The binder covers a patch of loops and strands on the head-tail adaptor protein from Gemmobacter. A loop near the target's N-terminus offers exposed backbone and several aliphatic side chains, while the adjoining strands present a tryptophan and charged residues, arginines among them. The binder is a 76-residue minibinder that meets this surface with its first and second helices.

Target sequence: MGVIVQKIPLLDTRTAFDEPTGVTTATGGQITAWAERISGIWAGFRYLRGGEVVLAARLSGKQPAVVTVRLAPETLAIKPHWRLRNLRDGLVYEIKAIVPTADRAFLEITCEATK

Starting binder sequence: GLREMALKAPELAQMIYNKWVPQGTERGYRLFGKYTDRIYAILDLYHDRAEKGESTEEAKRLMAELREEIIEAVNQ

Computed backbone of the complex, before any changes:
């Protein structure tokens, strides 16, 4: 009873999150545009190295990662079809999954960037 | 530097977490959120001042004061 269950992650990297929007080109085609919905959120990056699937992604020039942010009203708005950007190095990540931690204090975002 | 300030955040958040989050109550989650909001607002201030080449001493002072407040709050 009263068990300590989680070590608080280090959130040392600024990130931004963008929602995709549709844009019709002058020729009538559709392209994806991005609207920034969250700016300047502190996040922790954990770069994945293990497992055959992870290794294959890295050999193809992708960088899989789990990105942790605080669970908050603004981060609850993040959707799997959004993208995230690491504001320190400029890399852009495609979001694959969003899962809250068991203690409901954080969100863990599985994502990939092309290096 | 910013790295040193960022390392203080999980230490302070851990103290608040240990006190209130395991209770599983809505009040405990609100208190955790309240303190972590303040911790990261100070880290934002530090970052913004450092980016502009301005003094970061106010942010350092605020973090030290918040640390003292958190220590008192968790030891009640």
């Amino acid at each position: 009873m009263g068990v300590i269950v989680q070590k608080i992650p280090l959130l040392d990297t600024r990130t931004a999150f963008d929602e995709p929007t549709g844009v019709t080109t002058a020729t009538g085609g559709q392209i994806t545009a991005w609207a920034e919905r969250i700016s300047g959120i502190w996040a922790g990056f954990r770069y994945l190295r293990g497992g055959e699937v992870v290794l294959a992604a890295r050999l193809s020039g992708k960088q899989p990662a789990v990105v942790t942010v605080r669970l908050a009203p603004e981060t609850l708005a993040i959707k799997p079809h959004w993208r995230l950007r690491n504001l320190r190095d400029g890399l852009v990540y495609e979001i694959k999954a969003i899962v809250p931690t068991a203690d409901r204090a954080f969100l863990e975002i599985t994502c990939e960037a092309t290096k | 530097g910013l790295r040193e300030m960022a390392l203080k955040a999980p230490e302070l958040a851990q103290m608040i977490y240990n006190k209130w989050v395991p209770q599983g109550t809505e009040r405990g989650y609100r208190l955790f959120g309240k303190y972590t909001d303040r911790i990261y607002a100070i880290l934002d201030l530090y970052h913004d001042r450092a980016e502009k080449g301005e003094s970061t001493e106010e942010a350092k002072r605020l973090m030290a004061e918040l640390r003292e407040e958190i220590i008192e709050a968790v030891n009640q």

All structures and effects on binding described here are computed, and none has been measured. Each variant is made from the best design so far, called the baseline, and is compared with it.

L7M, in the binder's first helix, is predicted to bind worse than the starting design. The leucine rests against target L10, whereas the methionine only grazes it. Both side chains are hydrophobic, but the branched leucine probably fits this spot better than a longer, more flexible chain. The baseline keeps L7.

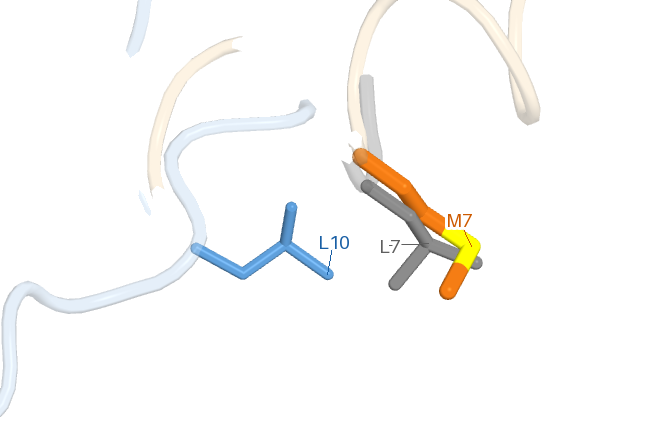
The L7M change beside target L10, with the old side chain in gray, the new one in orange and the target residue in blue. Each close-up shows one of several predicted models, with close polar atoms joined by dashes; the text goes by what most predictions agree on, which may be fewer bonds.

With D37N, in the second helix, predicted affinity decreases. Binder D37 forms a salt bridge with target R70. Asparagine has nearly the same shape and still hydrogen bonds to the arginine, but it is neutral, which suggests that the charge matters. Binder A13 also loses its contact with target I8, and the change is dropped.

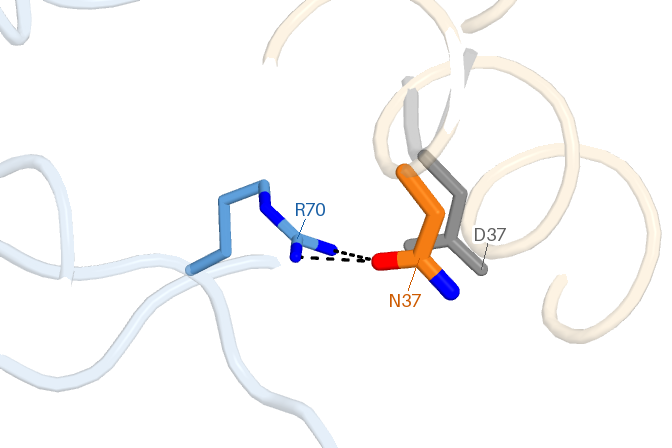
The D37N change, shown with target R70.

The first-helix pair R3D/Q14K makes predicted binding much weaker. In the baseline, binder R3 forms a salt bridge with target D12, and binder Q14 hydrogen bonds to the backbone of target Q6 and I8. The variant cannot be placed reliably on the target, so its contacts are unknown. An aspartate could repel D12, and lysine lacks glutamine's ability to both donate and accept hydrogen bonds, so either change could be responsible. Neither is kept.

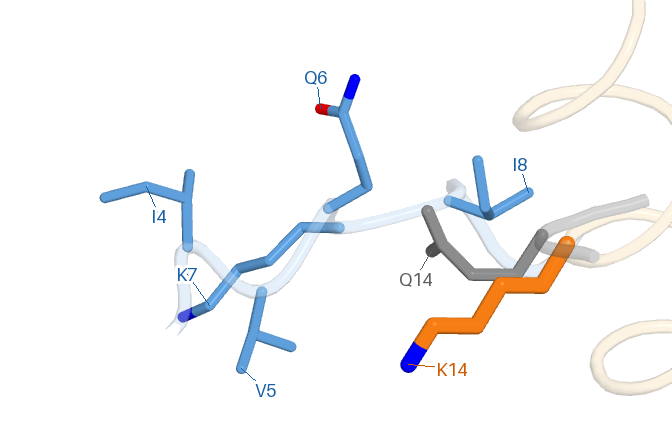
The Q14K change alongside target I4, V5, Q6, K7 and I8.

W20F/D44S is predicted to bind better. Position 20, in the first helix, makes no lasting contact with the target as either tryptophan or phenylalanine. In the second helix, serine preserves the hydrogen bond that D44 makes to target W42, and binder D48, a turn further along, gains a salt bridge with target R14. A smaller, neutral neighbor may let that pair form, although the effects of the two changes cannot be separated. This variant becomes the baseline.

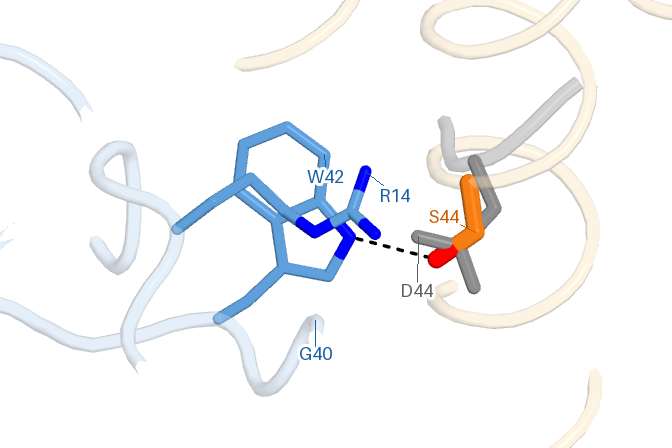
The D44S change with target R14, G40 and W42.

Predicted affinity decreases sharply with Y40E. The tyrosine, on the second helix, lies against target L11, W42 and R70, and without it no dependable bound arrangement emerges. Glutamate might seem a natural partner for the arginine, but it probably cannot replace the broad packing surface of an aromatic ring. The binder retains Y40.

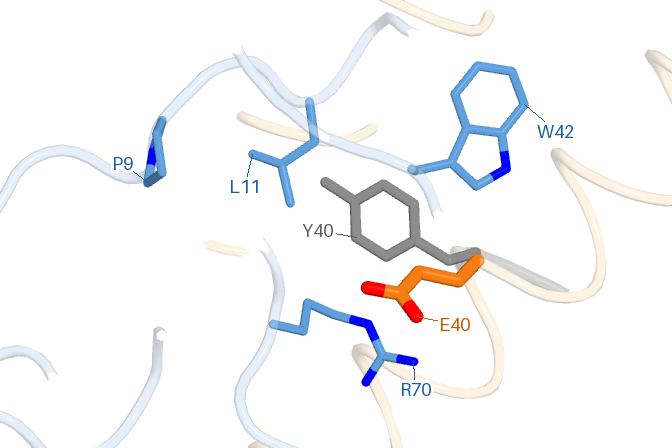
The Y40E variant laid onto the baseline's pose, with target P9, L11, W42 and R70.

G33E/H47M, both in the second helix, is predicted to bind far worse. Binder G33 only brushes target R70, while binder H47 hydrogen bonds to target R14 and nestles against both R14 and W42. The variant's placement is too uncertain to read contacts from. Methionine would give up the histidine's ring and polar nitrogens, but this pair alone cannot show which change does the harm. The baseline stands.

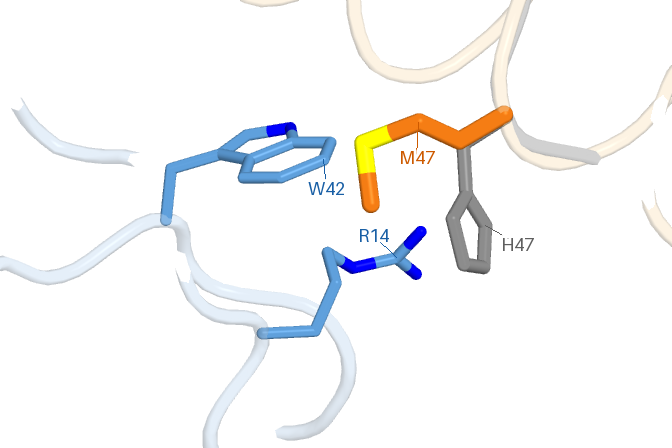
The H47M change near target R14 and W42, with the variant laid onto the baseline's pose.

F32Y adds a hydroxyl to a ring in the second helix, and predicted affinity increases. The phenylalanine touches target I8 and A105, of which the tyrosine keeps only A105. Meanwhile, binder Y17 gains contact with target A105 and F106, binder L7 loses target L10, and binder P10 and A13 lose target I8. The benefit may come from a better seating of Y17, though such a mixed exchange does not clearly explain it. F32Y is carried forward.

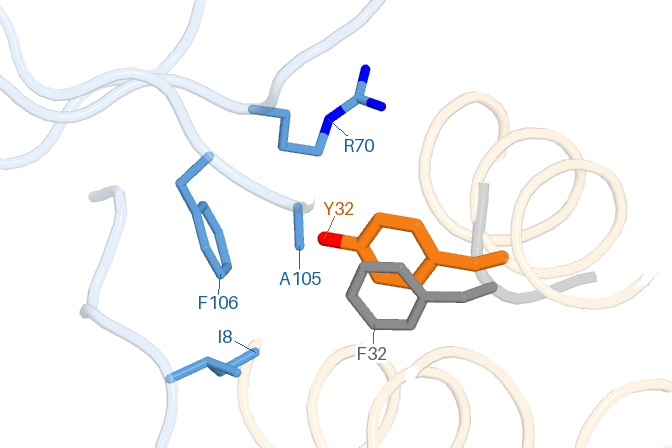
The F32Y change among target I8, R70, A105 and F106.

For P10A/L43T, predicted binding is much weaker. Binder P10, in the first helix, leans on target L10, and binder L43, in the second, on target W42. No trustworthy complex is obtained for the variant. Both replacements offer less nonpolar surface, which could loosen the hold of either helix, and the pair is discarded.

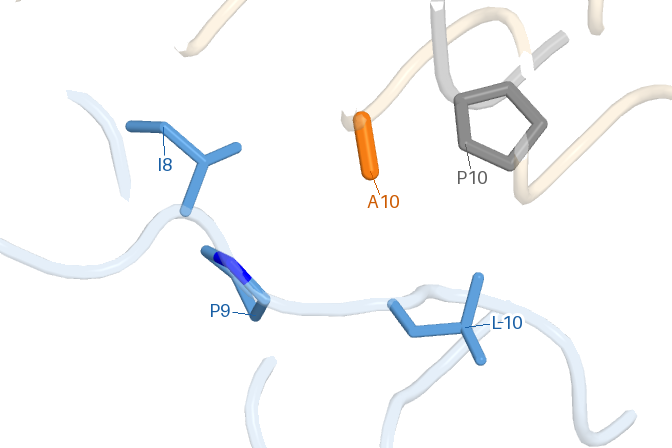
The P10A change next to target I8, P9 and L10.

D37W is predicted to bind much worse. It removes the aspartate that pairs with target R70 and leaves the binder without a well-defined position on the target. As with D37N, the lost charge is a likely cause, and here a bulky ring may add crowding. The binder keeps D37.

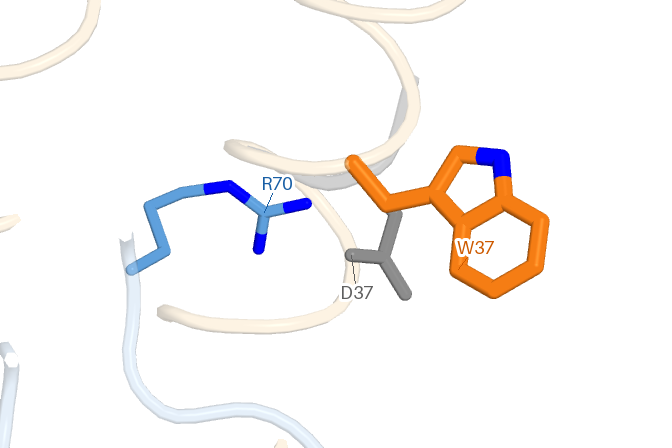
The D37W variant laid onto the baseline's pose, beside target R70.

Lengthening a second-helix side chain with D48E greatly decreases predicted affinity. The aspartate forms a salt bridge with target R14, but the glutamate finds no stable partner. Binder Y17 also loses target F106, and regained contacts from binder R3 to target D12 and binder L7 to target L10 evidently do not compensate. Since the charge is unchanged, the salt bridge seems to depend on side-chain length as well. The change is not adopted.

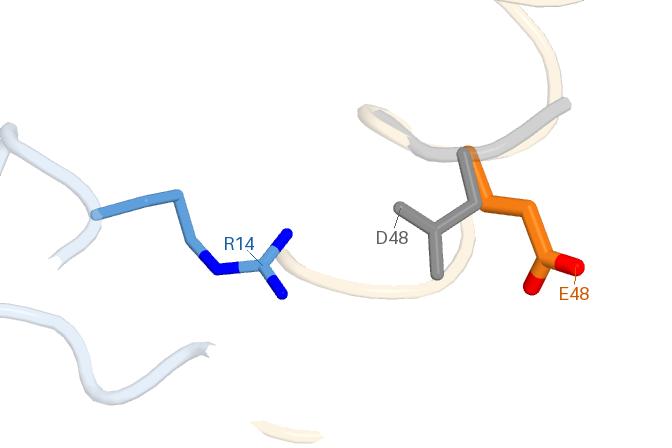
The D48E change, shown with target R14.

With L43F, predicted binding is far weaker. Phenylalanine lies against target W42 just as leucine does, and binder S44 even gains a hydrogen bond to target R14, so the contacts do not explain the loss. The larger side chain may fit poorly between the helix and the tryptophan. L43 stays in the baseline.

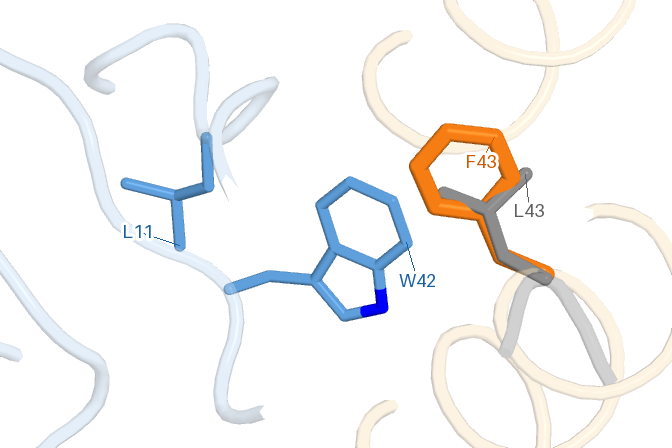
The L43F change with target L11 and W42.

P10N makes predicted binding stronger. Asparagine keeps the proline's contact with target L10 and adds a hydrogen bond to the backbone of target P9. Nearby, binder A6 now meets target D12, and binder L7 returns to target L10. The new hydrogen bond plausibly helps, and removing a proline may also let the first helix settle against the loop. This variant is the new baseline.

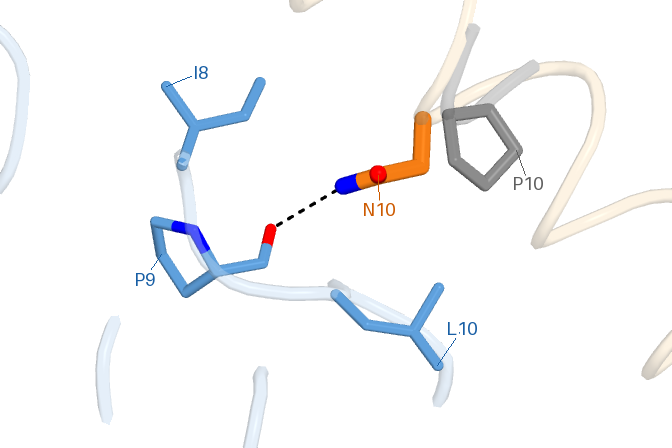
The P10N change beside target I8, P9 and L10.

Q14Y leaves predicted affinity about the same. The tyrosine gives up glutamine's hydrogen bonds to the backbone of target Q6 and I8 and instead lies along target K7 and I8. Binder N10 picks up a hydrogen bond to the I8 backbone, while binder H47 trades its hydrogen bond to target R14 for packing against it. Gains and losses appear to cancel, and the baseline keeps Q14.

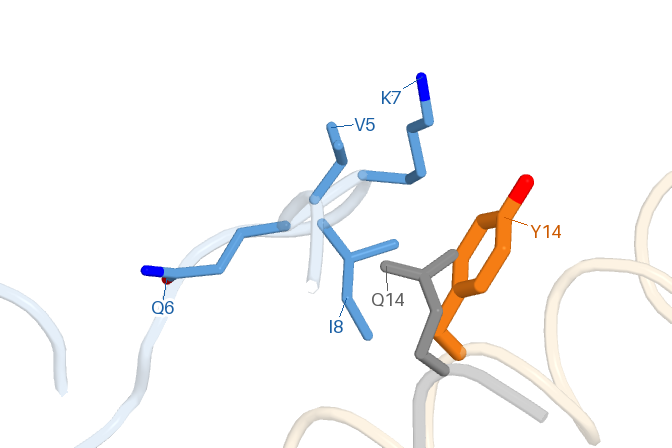
The Q14Y change alongside target V5, Q6, K7 and I8.

G33E on its own is predicted to bind about as well as the baseline. Like glycine, the glutamate hardly reaches target R70, so no salt bridge forms, although binder H47 gains some packing against target R14. This result points to H47M as the likelier cause of the loss with G33E/H47M, with the caution that the baseline has changed since then. G33E is not carried forward.

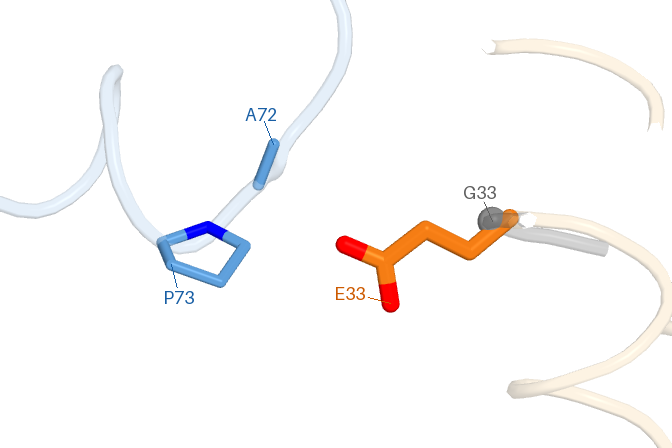
The G33E change with target A72 and P73.

Predicted affinity decreases steeply with N10V/Y17H, both in the first helix. Valine touches target I8 and L10 but cannot make asparagine's hydrogen bond to the target P9 backbone. Histidine keeps the tyrosine's contact with target I8 and its hydrogen bond to target D103, yet loses the packing against target D103, A105 and F106. Either loss could matter, and both changes are set aside.

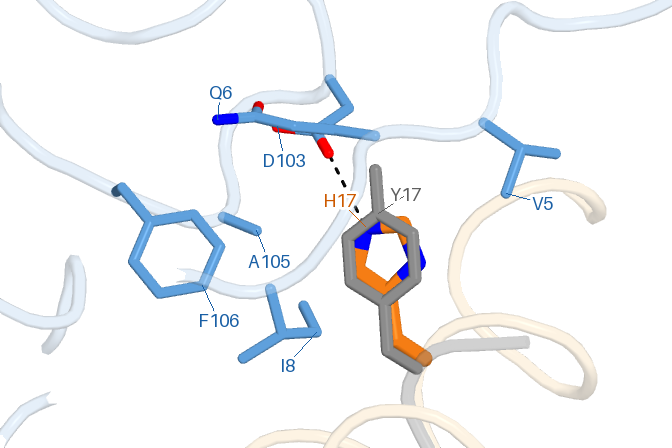
The Y17H change among target V5, Q6, I8, D103, A105 and F106.

With L43H, predicted binding is essentially unchanged. Histidine takes over the contact with target W42, while binder L2 loses its own contact with that tryptophan. A ring is therefore tolerated here, and histidine's smaller size may be why it fares differently from phenylalanine. The baseline remains as it is.

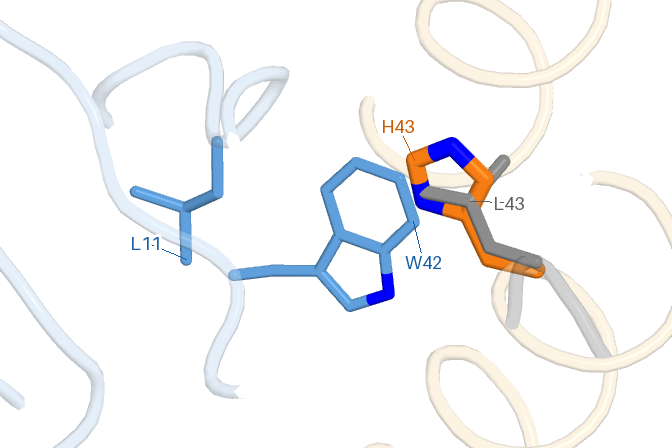
The L43H change next to target L11 and W42.

The best design overall carries P10N/W20F/F32Y/D44S. It is predicted to bind far better than the starting design, and its interface is modelled with confidence.

Final binder sequence: GLREMALKANELAQMIYNKFVPQGTERGYRLYGKYTDRIYAILSLYHDRAEKGESTEEAKRLMAELREEIIEAVNQ

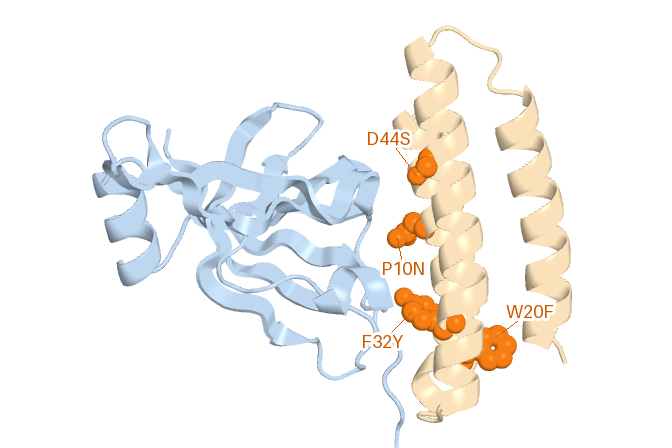
The whole final complex, with the target in pale blue, the binder in pale orange and the side chains that differ from the start as orange spheres.

Against this target, the predictions favor a first helix that combines packing with hydrogen bonds to the backbone of the N-terminal loop. That means leucine at binder position 7 against target L10, asparagine at 10 reaching target P9, and glutamine at 14, where tyrosine does about as well. Around target D103, A105 and F106, the favored design has tyrosines at binder positions 17 and 32.

On the second helix, the predictions favor aspartates at 37 and 48, paired with target R70 and R14 respectively. They also favor surrounding target W42 with tyrosine at binder position 40, leucine or histidine at 43, serine at 44 and histidine at 47, though the evidence for positions 17, 44 and 47 comes from paired changes. They argue against removing the charge at 37, replacing the ring at 40 with an acid, and assuming that a similar side chain is safe, since L7M, L43F and D48E all weaken predicted binding.